# A Nanobody on the Acidic Face of UspA

Let's start with the surface our binder covers. The target is universal stress protein UspA from Halobacteria, possibly just one domain of it. The nanobody sits where a helix lined with acidic side chains runs beside a strand that offers both hydrophobic and acidic residues, with a short loop leading into that strand. So there is negative charge to answer and there is greasy surface to cover. Everything here, structures and outcomes alike, is computed, not measured.

Here is the target: MKFLVAVDGSEESENALAYAADIADAMDGSITIVYAADPTVRDEGGDEPNVSLWDADRRLTLESVADVEQRGLDLLEDAADFAAELGQDVEVELLYGDPVTEISDYADEKGFDAIFVGHRGRSERTDAMVGSVAKSIVERATIPVTVVR

And here is the nanobody we start from: EVQLVESGGGLVRAGGSLRLSCAASLRSRRVVIMLMGWFRQDPGKEREFVAAIRRKDGSTSYPDSVKGRFTISKDNARNAVYLQMNNLKPEDTAVYYCAVAGSVSVKESSFTYWGQGTQVTVSS

Computed backbone of the complex, before any changes:
């Protein structure tokens, strides 16, 4: 079975990866970890959108996109290290775009059997039990989605 | 996909040095490279791991046969990886291959893209 785990650096996404690793170990399944980098060049968790730099200097905007990419790559490599500590040699993929659309479409495109996500994302600051990204992935996906607390 | 081009091979006397270079060309943003490394192979033998370097922190891995003599380094601006080979011995004679992996495992099976190889010959 092929499992897709969406991560964003939050503890919740790490819990989702740990749970998927337990299942994959038990079933001889495989794991792919994904992160979706938002092309708006806005720093995740930042208060200032990088788009304002776009209007002033395209060179500065390009450096901001490169910084977002490097943070995404760092996050994926950290997640791969965590999975290795759990006994899982995983593949990783960097996606560009809206997390809901990109993760759901990637799962369909590559024929994954299940998606694992944390119940909340890093940028979500709500009292709701399940964050808007997790809810939207459940609504959009055509395969089983496990929301991990 | 990734294209890898090695250079810097050649003939050198025992005790000499060579520096191998590998330039990477990425055709897709989706290709994630976590490790870059070098393998070598004598005709009729299995490939041997030589060195690897991590993308994020630049940490390195070497087998005992080359540790202390070979140094891997990278240049992110040029998408390049280098192998400095010092105190070369005749047993270092081989075709040297650059390879990259989208995982953190140094197993040969984890390396997805390979170069064509460059010959290194060490004479006594």

Numbering is sequential along each chain, not an antibody scheme. On the target, the helix supplies E69, Q70, L73, D74, E77, D78, A80 and D81; the loop gives D89 and V90; the strand runs through E91, V92, E93 and L94. On the binder, CDR1 lies over the helix and strand through V32 and M34. CDR2 brings R54, R55 and K56 to the helix acids. CDR3 places V104 against A80 and K107 in a salt bridge with D89.

Each mutation is tried on the best design so far, the parent sequence. As each heading comes up, try calling the result before you read on.

## S110->W

Should the binder carry S110->W, its affinity for the target is predicted to rise. S110, in CDR3, has no lasting contact with the target. W110 lies against D89, V90 and E91, where the loop enters the strand. Nearby, G102 gains a backbone-to-backbone hydrogen bond with V92, the S103 side chain bonds to the backbone of V90, and V32 reaches L94. A likely reason is size: a large aromatic ring covers surface that a small serine leaves open. W110 joins the parent sequence.

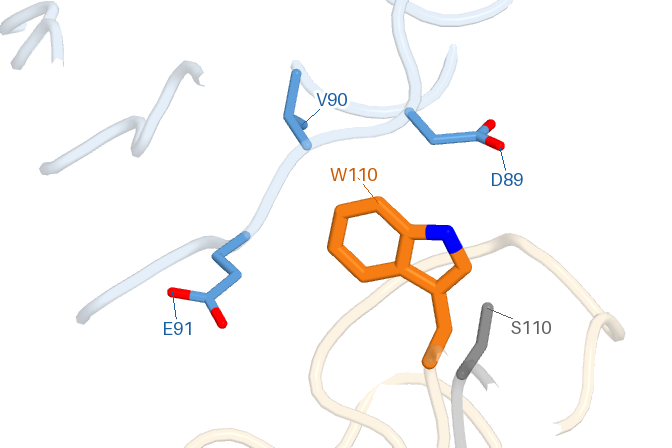
S110->W in close-up, with the old side chain gray, the new one orange, and target residues D89, V90 and E91 blue. In every panel, a dashed line is a polar contact in that particular model; the discussion ignores those that don't recur across predictions.

## M34->L

M34->L vs. the parent sequence: predicted stronger, and by a large margin. This is a CDR1 position facing the helix and strand. M34 touches L73, E77 and V92 of the target; L34 keeps E77 and V92 but no longer has a clear contact with L73. Both side chains are hydrophobic, so the character of the spot is preserved. The contacts don't explain a gain this large, since the list gets shorter, not longer. L34 is carried forward.

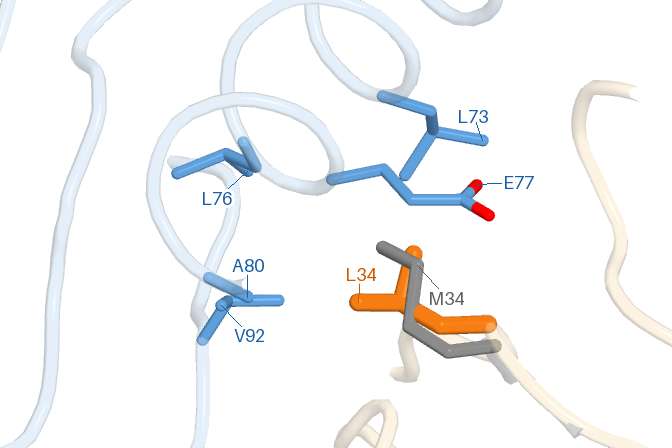
M34->L in close-up, with target residues L73, L76, E77, A80 and V92 drawn.

## M36->R with G102->S

Introducing M36->R and G102->S together raises the binder's predicted affinity for the target. M36 is in CDR1 and has no steady contact with the target; R36 has none either. In CDR3, G102 shares a backbone-to-backbone hydrogen bond with the target's V92, and S102 keeps it. Elsewhere, the binder's R30 gives up a salt bridge with E109. None of this accounts for the improvement, and because the mutations arrive as a pair, we can't say which one helps. Both go into the parent sequence.

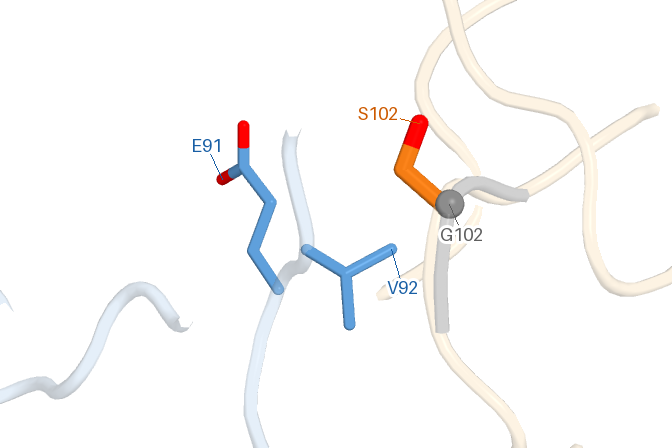
The G102->S half of the pair in close-up, with target residues E91 and V92 drawn.

## G58->S

The way I see it, G58->S is a predicted non-event for binding. G58 belongs to CDR2, the loop that carries R54, R55 and K56, but it has no steady contact with the target itself. S58 doesn't find one either. The likely reading is that a small polar side chain here simply has nothing on the target to work with. The parent sequence keeps G58.

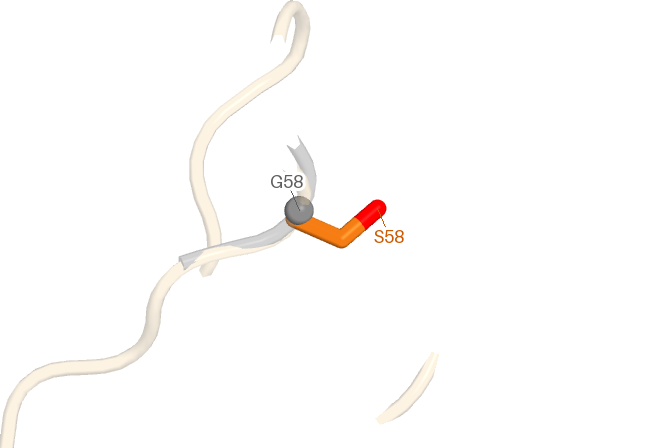
G58->S in close-up, with no target residue close enough to be drawn.

## V31->T

V31->T — call: no difference, as predicted affinity goes. V31 is the CDR1 neighbor of V32, yet while V32 rests on the target's L73, V92, E93 and L94, V31 makes no steady contact. Nor does T31. Threonine is about valine's size but more polar, and away from the target that swap probably has little to act on. V31 stays in the parent sequence.

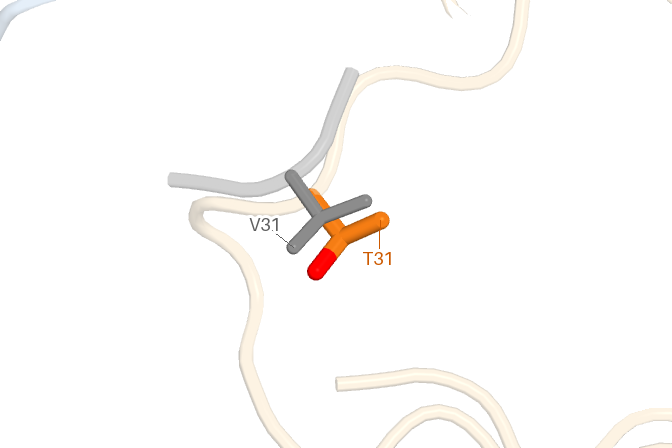
V31->T in close-up, with no target residue close enough to be drawn.

## S103->R

S103->R, compared with the parent sequence, is predicted to reduce affinity for the target. The S103 side chain, in CDR3, hydrogen-bonds to the backbone of V90. R103 looks busier: it bonds to the backbone of D89, forms a salt bridge with D89's side chain, and lies against V90 and E91. R30 also picks up contacts with E93, L94 and L95.

But look at the neighbors. K107 loses its own salt bridge with D89, S105 no longer rests on D89, and W110 comes away from V90. My inference is that the new arginine competes for an acid that is already taken, so its contacts replace others instead of adding to them. We return to S103.

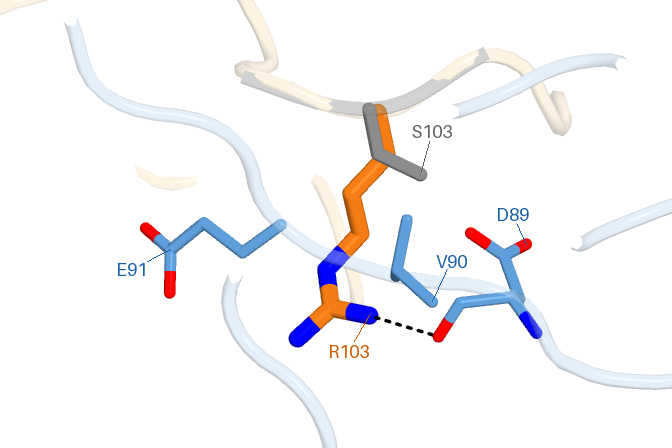
S103->R in close-up, with target residues D89, V90 and E91 drawn.

## V106->L

Should the binder carry V106->L, its predicted affinity for the target will hold steady. V106 sits in CDR3 between S105 and K107, both of which engage D89, but it has no steady target contact of its own. L106 is slightly larger and just as hydrophobic, and it makes none either. The extra bulk presumably meets no target surface. V106 remains.

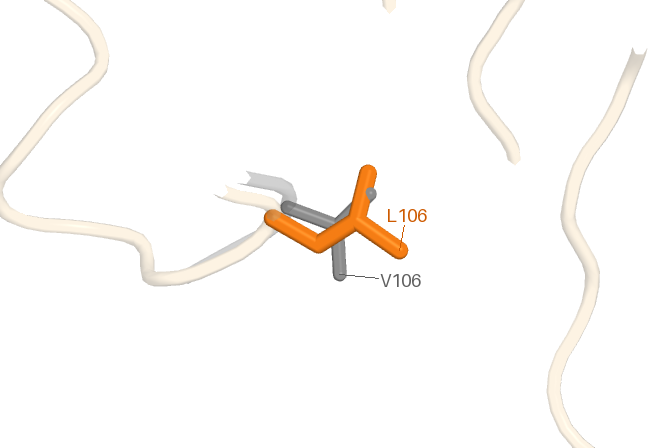
V106->L in close-up, with no target residue close enough to be drawn.

## R30->Q

R30->Q vs. the parent sequence: equivalent, by prediction. In CDR1, R30 has only faint contact with two target acids, E93 and E102. Q30 keeps a faint touch on E93 alone. Glutamine is polar but uncharged, so the positive charge at this position goes. With contact so slight to begin with, that charge is probably contributing little in the parent sequence. R30 is retained.

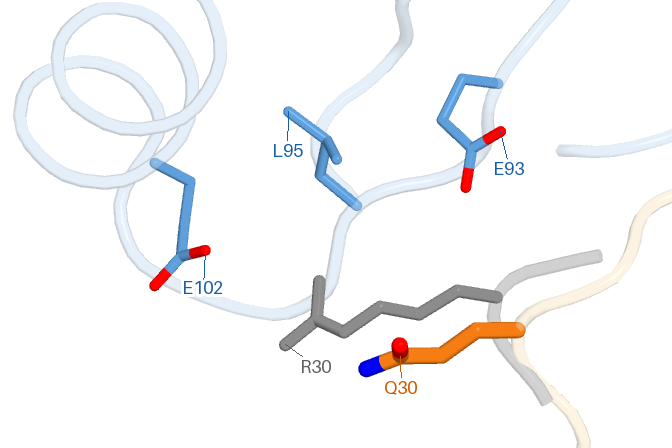
R30->Q in close-up, with target residues E93, L95 and E102 drawn.

## R54->V

Introducing R54->V into the binder lowers its predicted affinity for the target, and the drop is large. R54, in CDR2, lies along E77 on the target's helix and forms salt bridges with both E77 and D81. For V54, the model can't settle on a reliable placement of the binder, so there are no new contacts worth reading. The likely cause is charge: valine is neutral and hydrophobic, and it can't pair with either acid. R54 stays.

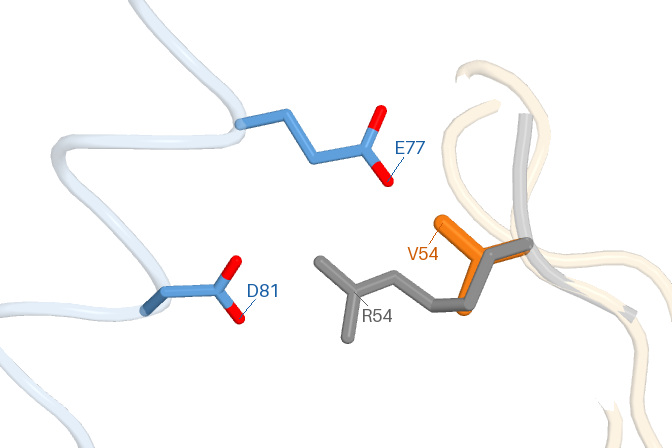
R54->V in close-up, the variant laid onto the earlier design's pose, with target residues E77 and D81 drawn.

## K56->R

The way I see it, K56->R is a non-event for predicted binding. K56, also in CDR2, rests on D74, forms a salt bridge with D78, and uses its own backbone to hydrogen-bond with E77. R56 still lies on D74 and now has salt bridges with both D74 and D78, but the backbone bond to E77 is gone. Both side chains are positively charged, which probably explains why the exchange comes out level. The parent sequence keeps K56.

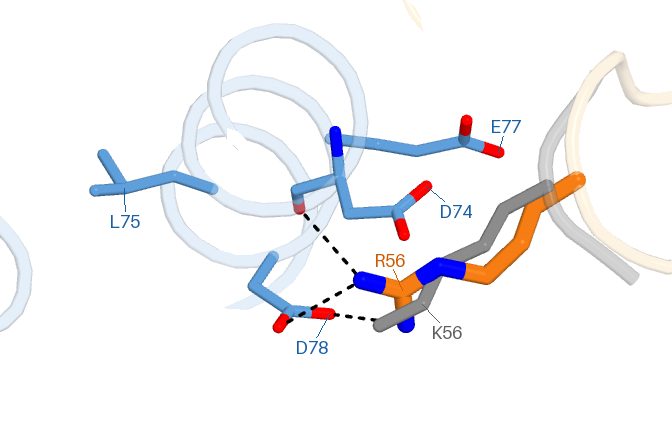
K56->R in close-up, with target residues D74, L75, E77 and D78 drawn.

## R29->W

R29->W — call: no difference in predicted affinity. In the original design, this CDR1 arginine has a salt bridge with E69. In the current parent sequence, R29 only grazes E69 and Y96, and W29 has no steady contact at all. So a large aromatic side chain doesn't find a surface here, and the arginine it replaces probably has little to lose. R29 stays.

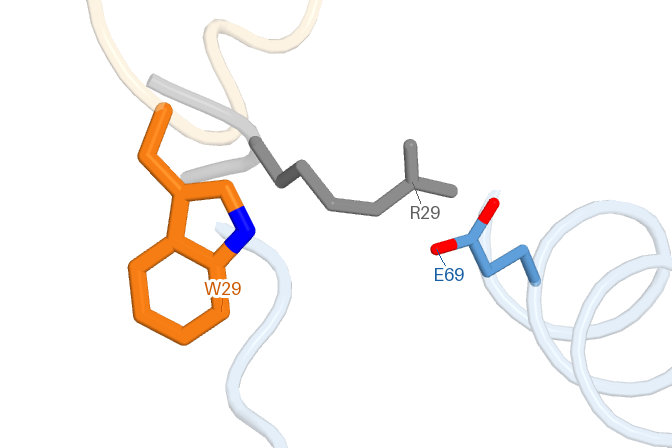
R29->W in close-up, with target residue E69 drawn.

## S105->P

S105->P, compared with the parent sequence, is predicted to reduce affinity for the target, and by a lot. S105, in CDR3, hydrogen-bonds to D89 and rests against it. P105 still rests against D89, but the hydrogen bond is lost. Farther off, R54 loses its packing against E77, while R30 gains a salt bridge with E102 and contacts with L94 and L95. The lost bond to an acidic partner is a plausible part of the cost, though it may not be all of it. S105 is kept.

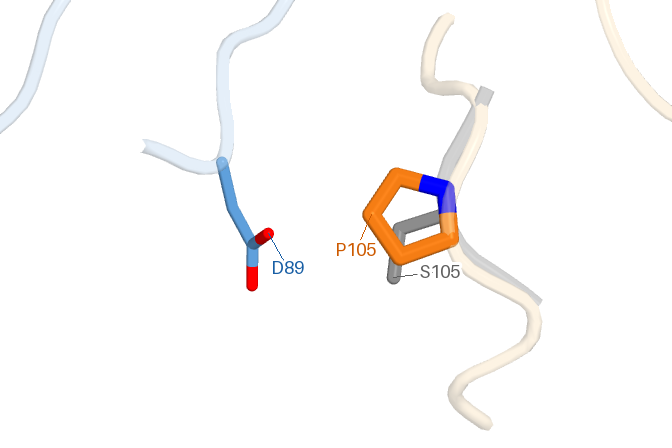
S105->P in close-up, with target residue D89 drawn.

## S105->L

Should the binder carry S105->L, its affinity for the target is predicted to fall. The same serine is replaced, this time by a larger hydrophobic side chain. L105 keeps contact with D89 but, like P105, gives up the hydrogen bond. R30 gains a salt bridge with E109, and that doesn't rescue the result. Losing a polar partner for D89 fits both variants; the contacts don't settle why proline fares worse than leucine. S105 stays again.

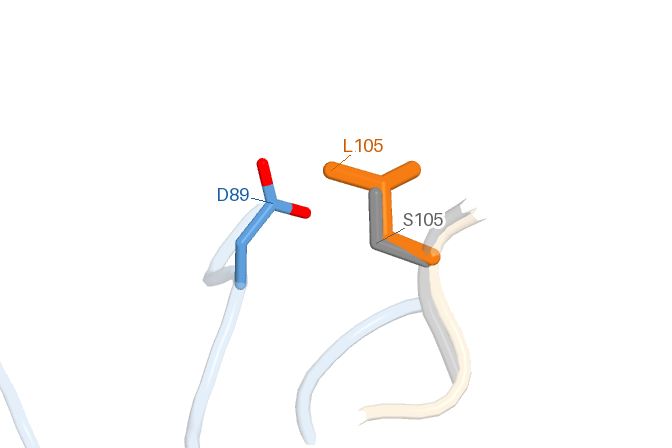
S105->L in close-up, with target residue D89 drawn.

## V106->L with S109->R

V106->L and S109->R vs. the parent sequence: equivalent, again by prediction. Both positions are in CDR3, and neither V106 nor S109 has a steady target contact. The replacements don't make one either. An added positive charge at 109 might sound attractive near an acidic target, but R109 apparently finds no acid to pair with. The parent sequence is unchanged.

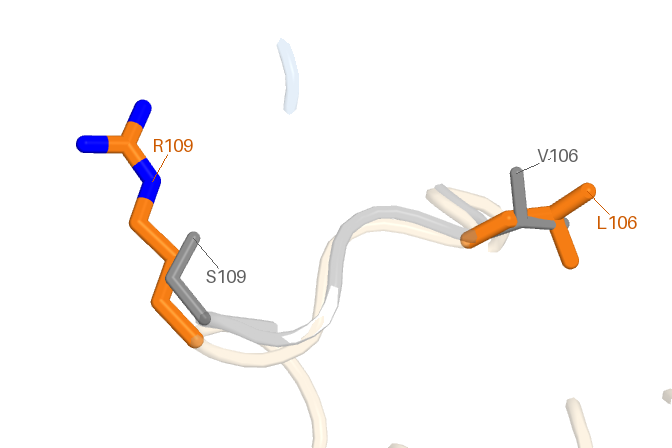
V106->L with S109->R in close-up, with no target residue close enough to be drawn.

## K56->E

Introducing K56->E into the binder lowers its predicted affinity for the target, once more by a large margin. K56 rests on D74, pairs with D78, and bonds to E77 through its backbone. With E56, the model no longer gives a dependable placement at the interface. Charge is the likely reason: a negative side chain now faces D74, E77 and D78, which are all negative too. K56 remains.

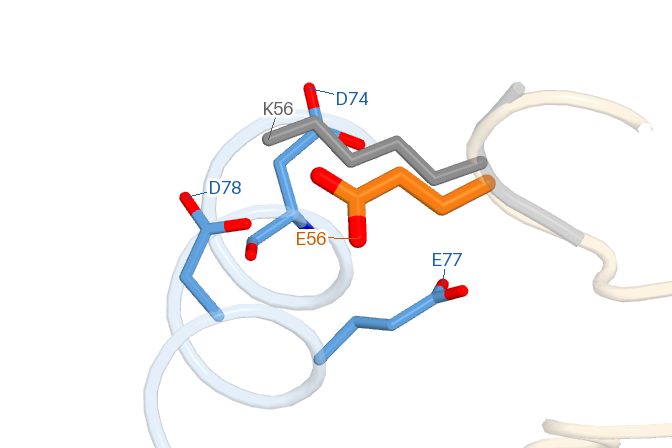
K56->E in close-up, the variant laid onto the earlier design's pose, with target residues D74, E77 and D78 drawn.

## R30->N

The way I see it, R30->N is a non-event for predicted binding. R30 has its faint contacts with E93 and E102; N30, shorter and uncharged, has a faint one with E93. That matches what glutamine does at the same position, and it supports the same inference: the charge at 30 carries little weight here. R30 stays.

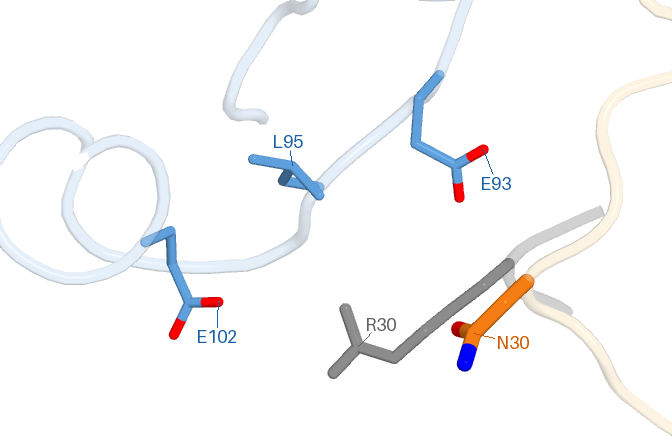
R30->N in close-up, with target residues E93, L95 and E102 drawn.

## Where the design ends up

The overall best is the parent sequence as it stands after M36->R with G102->S, carrying those two mutations along with S110->W and M34->L. Its predicted affinity is far better than the starting design's.

The final nanobody: EVQLVESGGGLVRAGGSLRLSCAASLRSRRVVILLRGWFRQDPGKEREFVAAIRRKDGSTSYPDSVKGRFTISKDNARNAVYLQMNNLKPEDTAVYYCAVASSVSVKESWFTYWGQGTQVTVSS

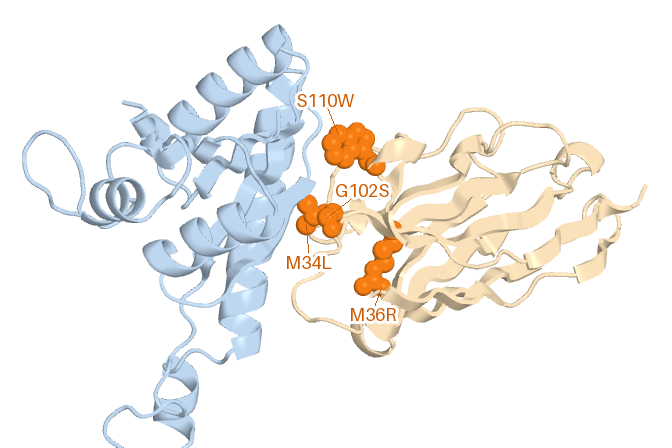
The whole final complex, with the target pale blue, the binder pale orange, and the side chains that differ from the start shown as orange spheres.

## What this target wants from a binder

The predictions favor positive charge over the acidic helix. Position 54 wants its arginine, facing E77 and D81; valine there is costly. Position 56 accepts lysine or arginine beside D74 and D78, but not glutamate. R55, which pairs with D74 and E77, looks like part of the same grip, though it is never tested.

Next to that charge, the predictions favor hydrophobic cover. Leucine is preferred to methionine at 34, against E77 and V92, and tryptophan to serine at 110, against D89, V90 and E91. V32 appears to serve the same surface, but it too is untested.

Around D89, small and polar works best. Keep serine at 105, where both proline and leucine lose its hydrogen bond, and at 103, where arginine disturbs the neighbors. K107 already supplies a positive partner for D89.

Positions 29, 30, 31, 58 and 106 tolerate the changes tried, and so does 109, seen only alongside a change at 106. They look like poor places to seek affinity with similar swaps. R36 and S102 are worth keeping as a pair, with their separate shares unknown.

Above all, avoid removing or reversing charge where the helix acids are already paired, and don't judge a mutation only by the contacts it gains: check what its neighbors give up.